Biochemist: The target is a GST C-terminal domain-containing protein from Mesangiospermae, and the binder is a nanobody.

Target sequence: MNCYSEDRGSKIFSSFIKFLKSKDPNDGSEQALVDELSSLDQHLKDNGPFINGEAISAADLSLAPKLFHLETCLSHFKGWNVPENLTHVHAYMKLLFEQESFKKTKAEKQYVIAGWEPKVNA

Starting nanobody: QWQLVESGGGLVQAGGSLRLSCTASGFNFRINSMGWYRQTAGNEREWVAFIFSNGLTFYADSVKGRFTISRDNAKNTVYLQMNSLKPEDTAVYYCATDDLDNGPEISWGQGTPVTVSS

How does this design sit on the target?

Structural biologist: The structures and outcomes here are all computed, not measured. Numbering runs sequentially along each chain.

In the binder's CDR1 loop, Arg30 forms a salt bridge with target Glu108, and Ile31 lies against His69, Tyr111 and Val112. The binder's aromatic Trp47, Phe50, Phe52 and Phe58 cover a hydrophobic patch around target Leu61 and Pro65. From CDR3, Asp98 pairs with target Lys66, while Leu100 rests on Phe13, Pro65 and His69. Each mutant is compared with the reference, the best design so far.

Biochemist: What does Leu56→Lys in the binder's CDR2 do?

Structural biologist: Predicted binding is much weaker. Leu56 only grazes target Leu96 and Glu100, so its contacts don't explain the drop. The mutant cannot be placed reliably on the target, which leaves the lysine's role unknown.

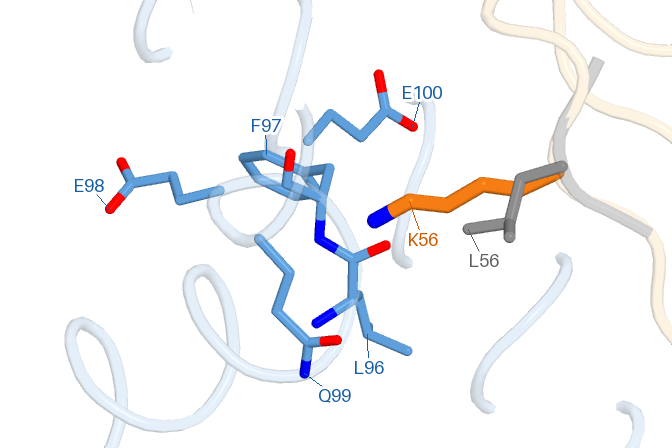
Leu56→Lys overlaid on the earlier design's pose, with the old side chain gray, the new one orange and target residues Leu96 to Glu100 blue. Throughout, dashed lines are the polar contacts of just the one model drawn; the description keeps to bonds found in a majority of the models.

Biochemist: And Arg30→Asn, in CDR1?

Structural biologist: That is computed to be highly unfavorable. Arginine pairs with target Glu108 and leans on Tyr111, and the short, neutral asparagine probably cannot stand in for it. That is an inference, since this mutant has no dependable modelled position either.

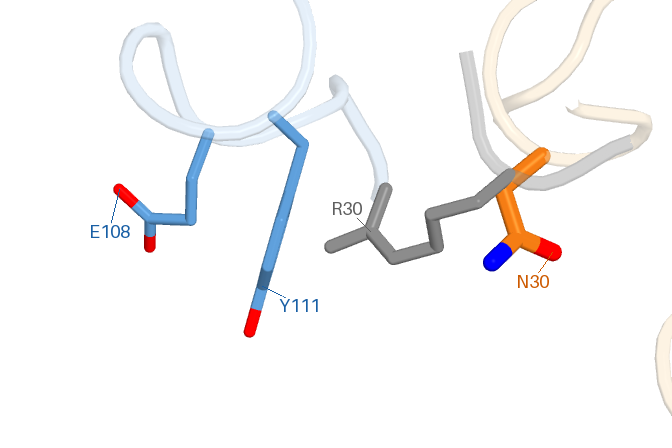
Arg30→Asn beside target Glu108 and Tyr111.

Biochemist: What about Asp101→Glu in CDR3?

Structural biologist: Computed binding is essentially unchanged. Aspartate touches target Lys119, and the longer glutamate also reaches Trp116, while binder Leu100 gains contact with Lys66. Extra reach with the same charge brings no evident benefit, so the starting design remains the reference.

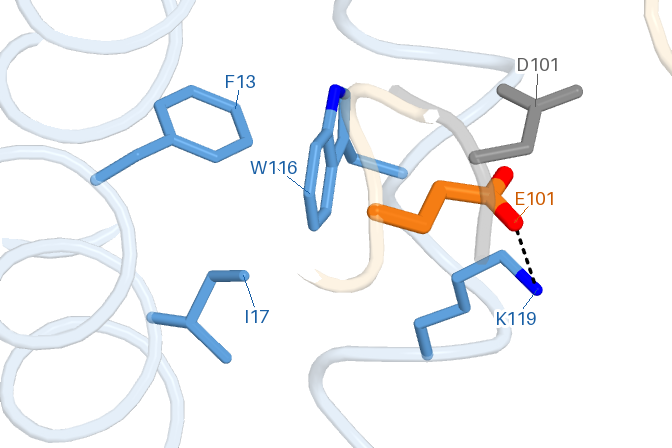
Asp101→Glu with target Phe13, Ile17, Trp116 and Lys119.

Biochemist: How does Pro104→Gly, in the same loop, fare?

Structural biologist: The modelled interface improves, and this mutant becomes the reference. Proline merely brushes target Ser10 and Phe13, whereas the glycine backbone hydrogen-bonds to Lys66. Removing the rigid ring plausibly lets the loop adopt a shape that suits that lysine.

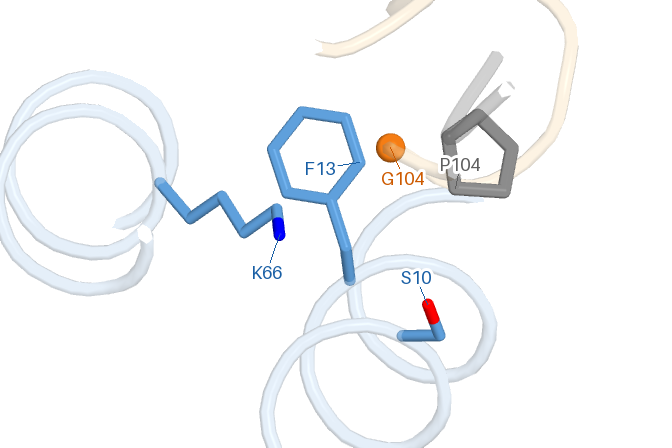
Pro104→Gly near target Ser10, Phe13 and Lys66.

Biochemist: With Gly104 in place, what comes of Asp101→Gln?

Structural biologist: Predicted binding is stronger, so Gln101 is carried forward. In the reference, Asp101 has a salt bridge to target Lys119. Glutamine gives that up, but lies along Trp116 and Lys119 and hydrogen-bonds to the Gly115 backbone. Its amide can donate a hydrogen bond, which may be its advantage over the similarly sized glutamate. Elsewhere, binder Asp98 gains a hydrogen bond to target Ser62, and binder Ser33 leaves Pro65.

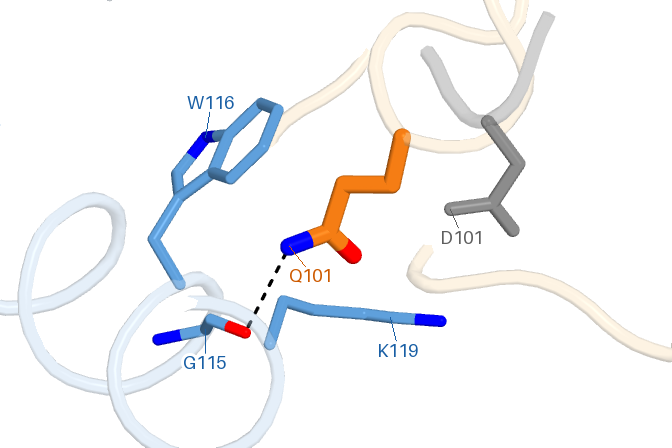
Asp101→Gln with target Gly115, Trp116 and Lys119.

Biochemist: What happens next door with Leu100→Phe?

Structural biologist: Computed binding goes down. Both side chains touch target Phe13, Pro65, Lys66 and His69, so the contacts alone give no reason. The flat, larger ring may fit that space less comfortably than branched leucine.

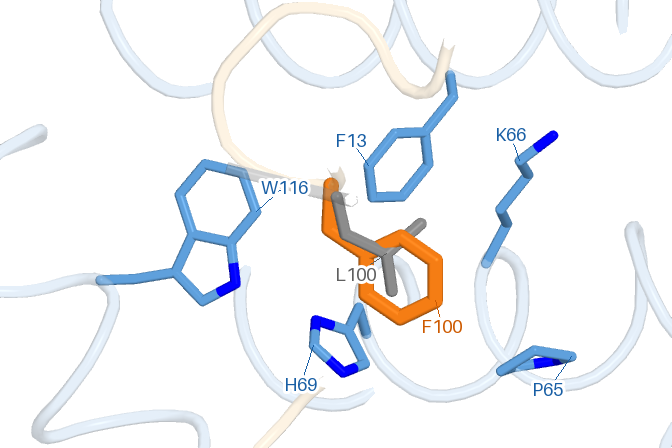
Leu100→Phe among target Phe13, Pro65, Lys66, His69 and Trp116.

Biochemist: Back in CDR1, what does Arg30→Ser give?

Structural biologist: The modelled interface deteriorates sharply. Serine stays against target Tyr111 and even hydrogen-bonds to it, but the salt bridge to Glu108 is gone. A small hydroxyl group appears to be a poor substitute for that charge pair.

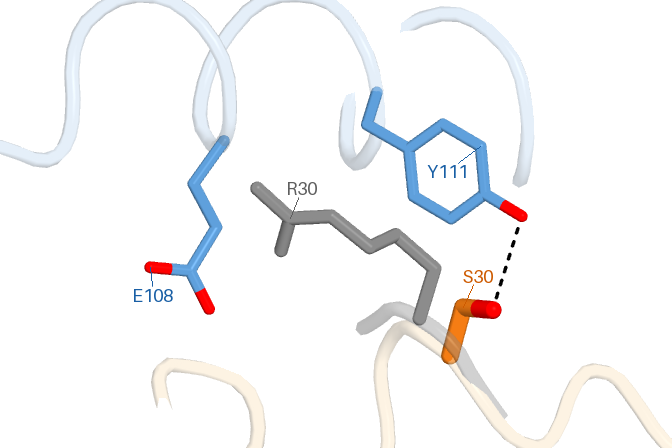
Arg30→Ser next to target Glu108 and Tyr111.

Biochemist: And Gln101→Tyr in CDR3?

Structural biologist: Predicted binding is far weaker. Tyrosine touches target His69, Gly115, Trp116 and Lys119, and trades glutamine's hydrogen bond to Gly115 for bonds to the Val112 backbone and, through its own backbone, Lys119. Meanwhile binder Arg30 loses its salt bridge to Glu108, and binder Ile31 loses its hold on His69. The bulky ring seems to gain its contacts at the expense of CDR1.

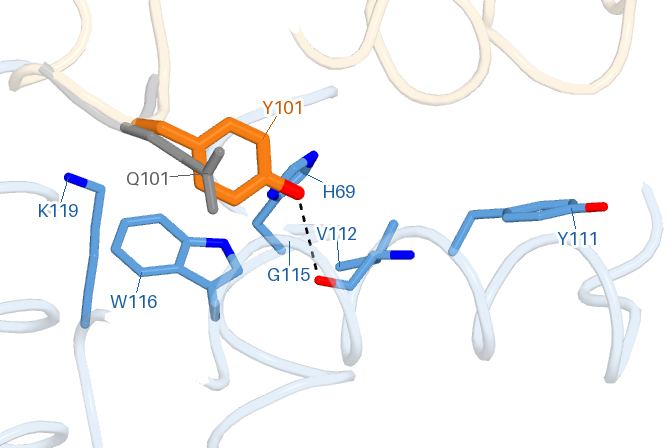
Gln101→Tyr with target His69, Tyr111, Val112, Gly115, Trp116 and Lys119.

Biochemist: How about Ser53→His in CDR2?

Structural biologist: This replacement is computed to be very unfavorable. Serine hydrogen-bonds to target Glu108, while histidine sits against Glu108 and Phe68 without that bond. A new backbone hydrogen bond from binder Gln101 to Lys119 doesn't compensate. The site probably suits a small donor better than a ring.

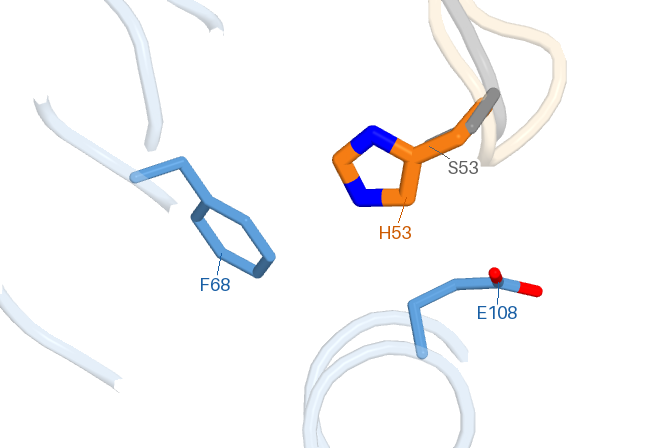
Ser53→His beside target Phe68 and Glu108.

Biochemist: What does Leu56→Lys do in the reference carrying Gly104 and Gln101?

Structural biologist: Computed binding goes up, and Lys56 joins the reference. Where leucine only skims target Leu96, Glu100 and Ser101, lysine lies against Glu98, forms a salt bridge with it and hydrogen-bonds to the Leu96 backbone. A long, positive side chain suits this acidic stretch. Yet the same replacement does badly in the starting design. Perhaps the CDR3 changes settle the binder enough for lysine to find its partners, though that earlier, uncertain structure cannot confirm it.

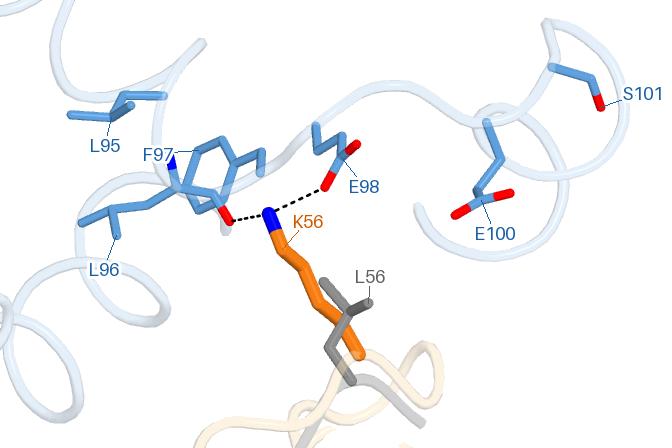
Leu56→Lys with target Leu95, Leu96, Phe97, Glu98, Glu100 and Ser101.

Biochemist: What is the effect of Gly104→Glu in CDR3?

Structural biologist: The modelled interface deteriorates badly. The backbone hydrogen bond to target Lys66 disappears, and glutamate finds no lasting partner, despite its complementary charge. Binder Phe52 also parts from Leu61, and binder Asp98 from Ser62. As glycine beats both proline and glutamate, backbone freedom or small size is probably what counts.

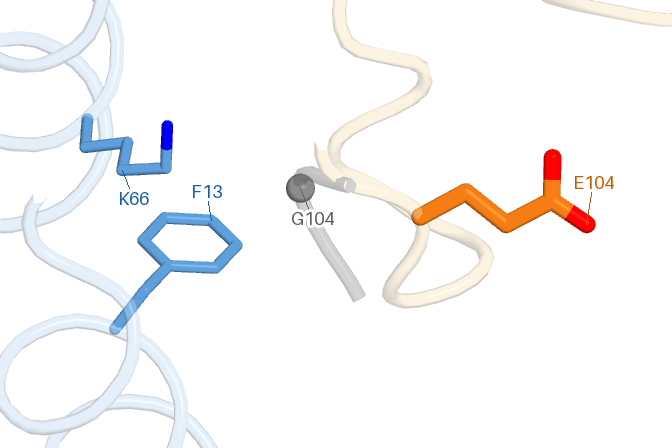
Gly104→Glu near target Phe13 and Lys66.

Biochemist: And Phe52→Met in CDR2?

Structural biologist: Predicted binding stays about level, and the reference keeps Phe52. The ring covers target Leu61, Ala64 and Pro65, while flexible methionine meets Ala64, Phe68 and Phe97. Binder Ser33, Trp47 and Phe50 gain packing, but binder Ser53, Asp98 and Gly104 lose hydrogen bonds. The changes seem to cancel, which suggests those bonds are not indispensable.

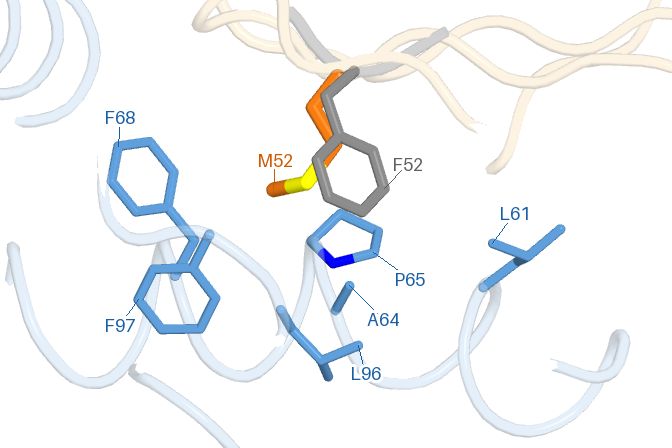
Phe52→Met among target Leu61, Ala64, Pro65, Phe68, Leu96 and Phe97.

Biochemist: How does Arg30→Leu in CDR1 compare?

Structural biologist: Computed binding goes down steeply. Leucine preserves the contact with target Tyr111 but has no charge to offer Glu108, and binder Phe52, Asn54 and Lys56 lose some of their interactions too. Hydrophobic contact with the tyrosine is apparently not enough.

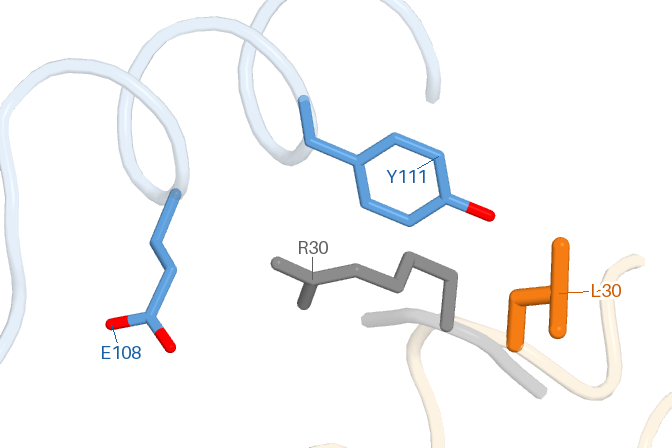
Arg30→Leu alongside target Glu108 and Tyr111.

Biochemist: What about Arg30→Gly?

Structural biologist: It is computed to be strongly unfavorable. With no side chain, the position holds neither target Glu108 nor Tyr111. Binder Trp47, Phe52 and Asp98 also shed contacts, and gains by binder Gln101 and Asn102 at target Gly115 and Lys119 don't make up the difference.

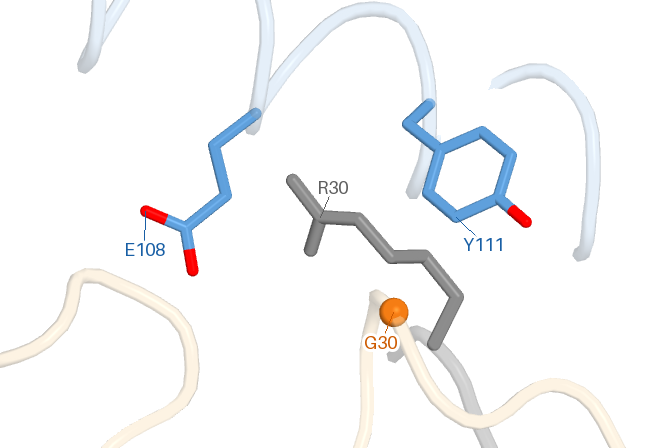
Arg30→Gly with target Glu108 and Tyr111.

Biochemist: What follows from Ile106→Asp in CDR3?

Structural biologist: Much weaker predicted binding. Isoleucine rests against target Arg8. Aspartate could in principle pair with that arginine, but it makes no persistent contact. Binder Asp98 and Gly104 lose their hydrogen bonds to Ser62 and Lys66, and the CDR2 contacts shift. Isoleucine's nonpolar bulk may help hold CDR3 in place.

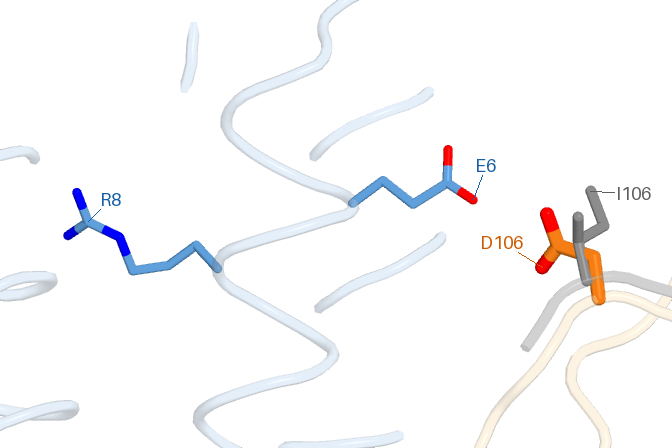
Ile106→Asp near target Glu6 and Arg8.

Biochemist: How does Phe50→Leu in CDR2 turn out?

Structural biologist: The modelled interface deteriorates. Either residue touches target Leu61, and binder Asn54 even gains a hydrogen bond to Gln99, so the contacts leave the loss unexplained. The smaller leucine may cover the hydrophobic patch less fully.

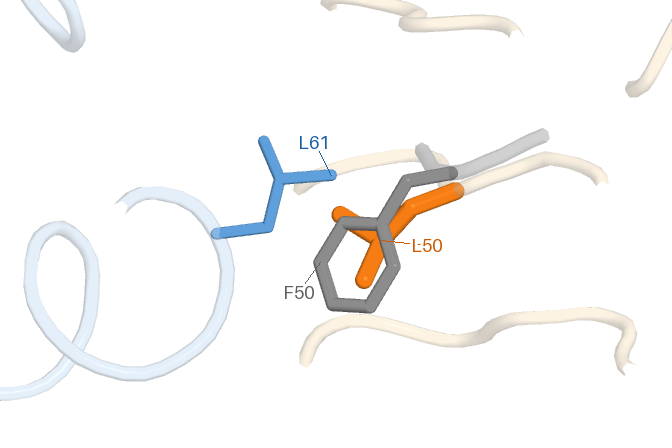
Phe50→Leu beside target Leu61.

Biochemist: And Leu100→Phe in CDR3, now that Lys56 is present?

Structural biologist: Predicted binding is weaker here too. The ring again keeps leucine's partners. Binder Phe52 and Asn102 gain contacts, but binder Trp47 leaves target Ala58, and the hydrogen bonds to target Ser62 and Lys66 are lost. Both backgrounds are consistent with a space better shaped for leucine.

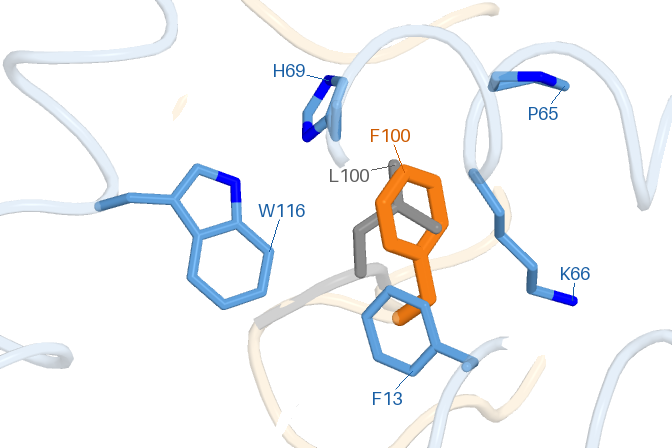
Leu100→Phe with target Phe13, Pro65, Lys66, His69 and Trp116.

Biochemist: What does Phe52→Val in CDR2 do?

Structural biologist: Computed binding goes down a long way. Phenylalanine spans target Leu61, Ala64 and Pro65, whereas no trustworthy arrangement emerges for the valine mutant. Since methionine is tolerated, the likely problem is valine's short, branched shape more than the missing aromatic ring.

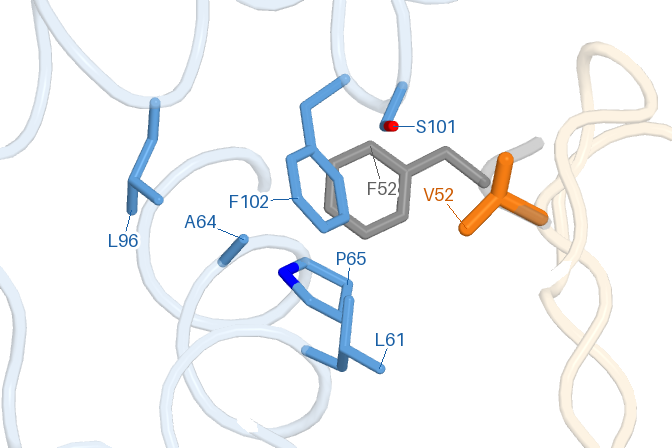
Phe52→Val among target Leu61, Ala64, Pro65, Leu96, Ser101 and Phe102.

Biochemist: Which design ranks highest overall?

Structural biologist: The one combining Leu56→Lys, Asp101→Gln and Pro104→Gly. Its predicted binding is far stronger than the starting design's, and its interface is modelled with confidence.

Its sequence: QWQLVESGGGLVQAGGSLRLSCTASGFNFRINSMGWYRQTAGNEREWVAFIFSNGKTFYADSVKGRFTISRDNAKNTVYLQMNSLKPEDTAVYYCATDDLQNGGEISWGQGTPVTVSS

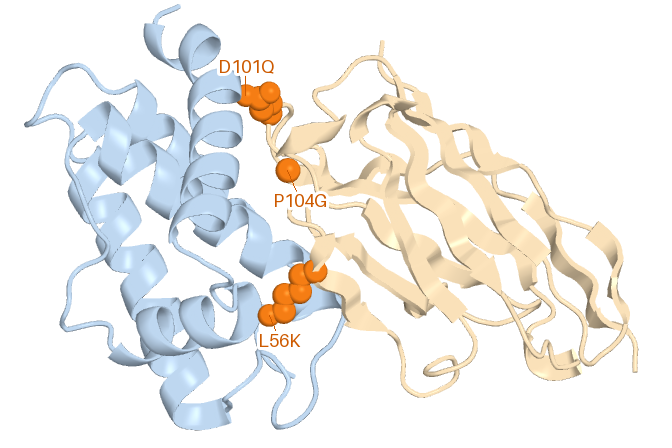
The whole final complex, with the target pale blue, the binder pale orange and the side chains that differ from the start as orange spheres.

Biochemist: So what does this target want from a binder?

Structural biologist: The predictions favor a hydrophobic center with well-placed polar groups around it. Binder Trp47, Phe50, Phe52 and Phe58 cover the patch around target Leu61, with methionine an acceptable alternative at 52. Binder Ile31 and Leu100 meet target His69, and binder Ile106 lies on Arg8.

Among the charges, they favor binder Arg30 opposite target Glu108 and, with Gln101 and Gly104 present, Lys56 opposite Glu98. Binder Asp98 pairs with target Arg8 and Lys66, though no mutant tests it, and the same goes for Ile31, Trp47 and Phe58. Hydrogen bonds come from a small serine at binder position 53, a neutral amide at 101 and a glycine backbone at 104.

They disfavor removing the arginine at 30, putting rings at 53, 100 or 101, shrinking to leucine at 50 or valine at 52, having proline at 104, and placing acids at 104 or 106, even with positive target residues nearby.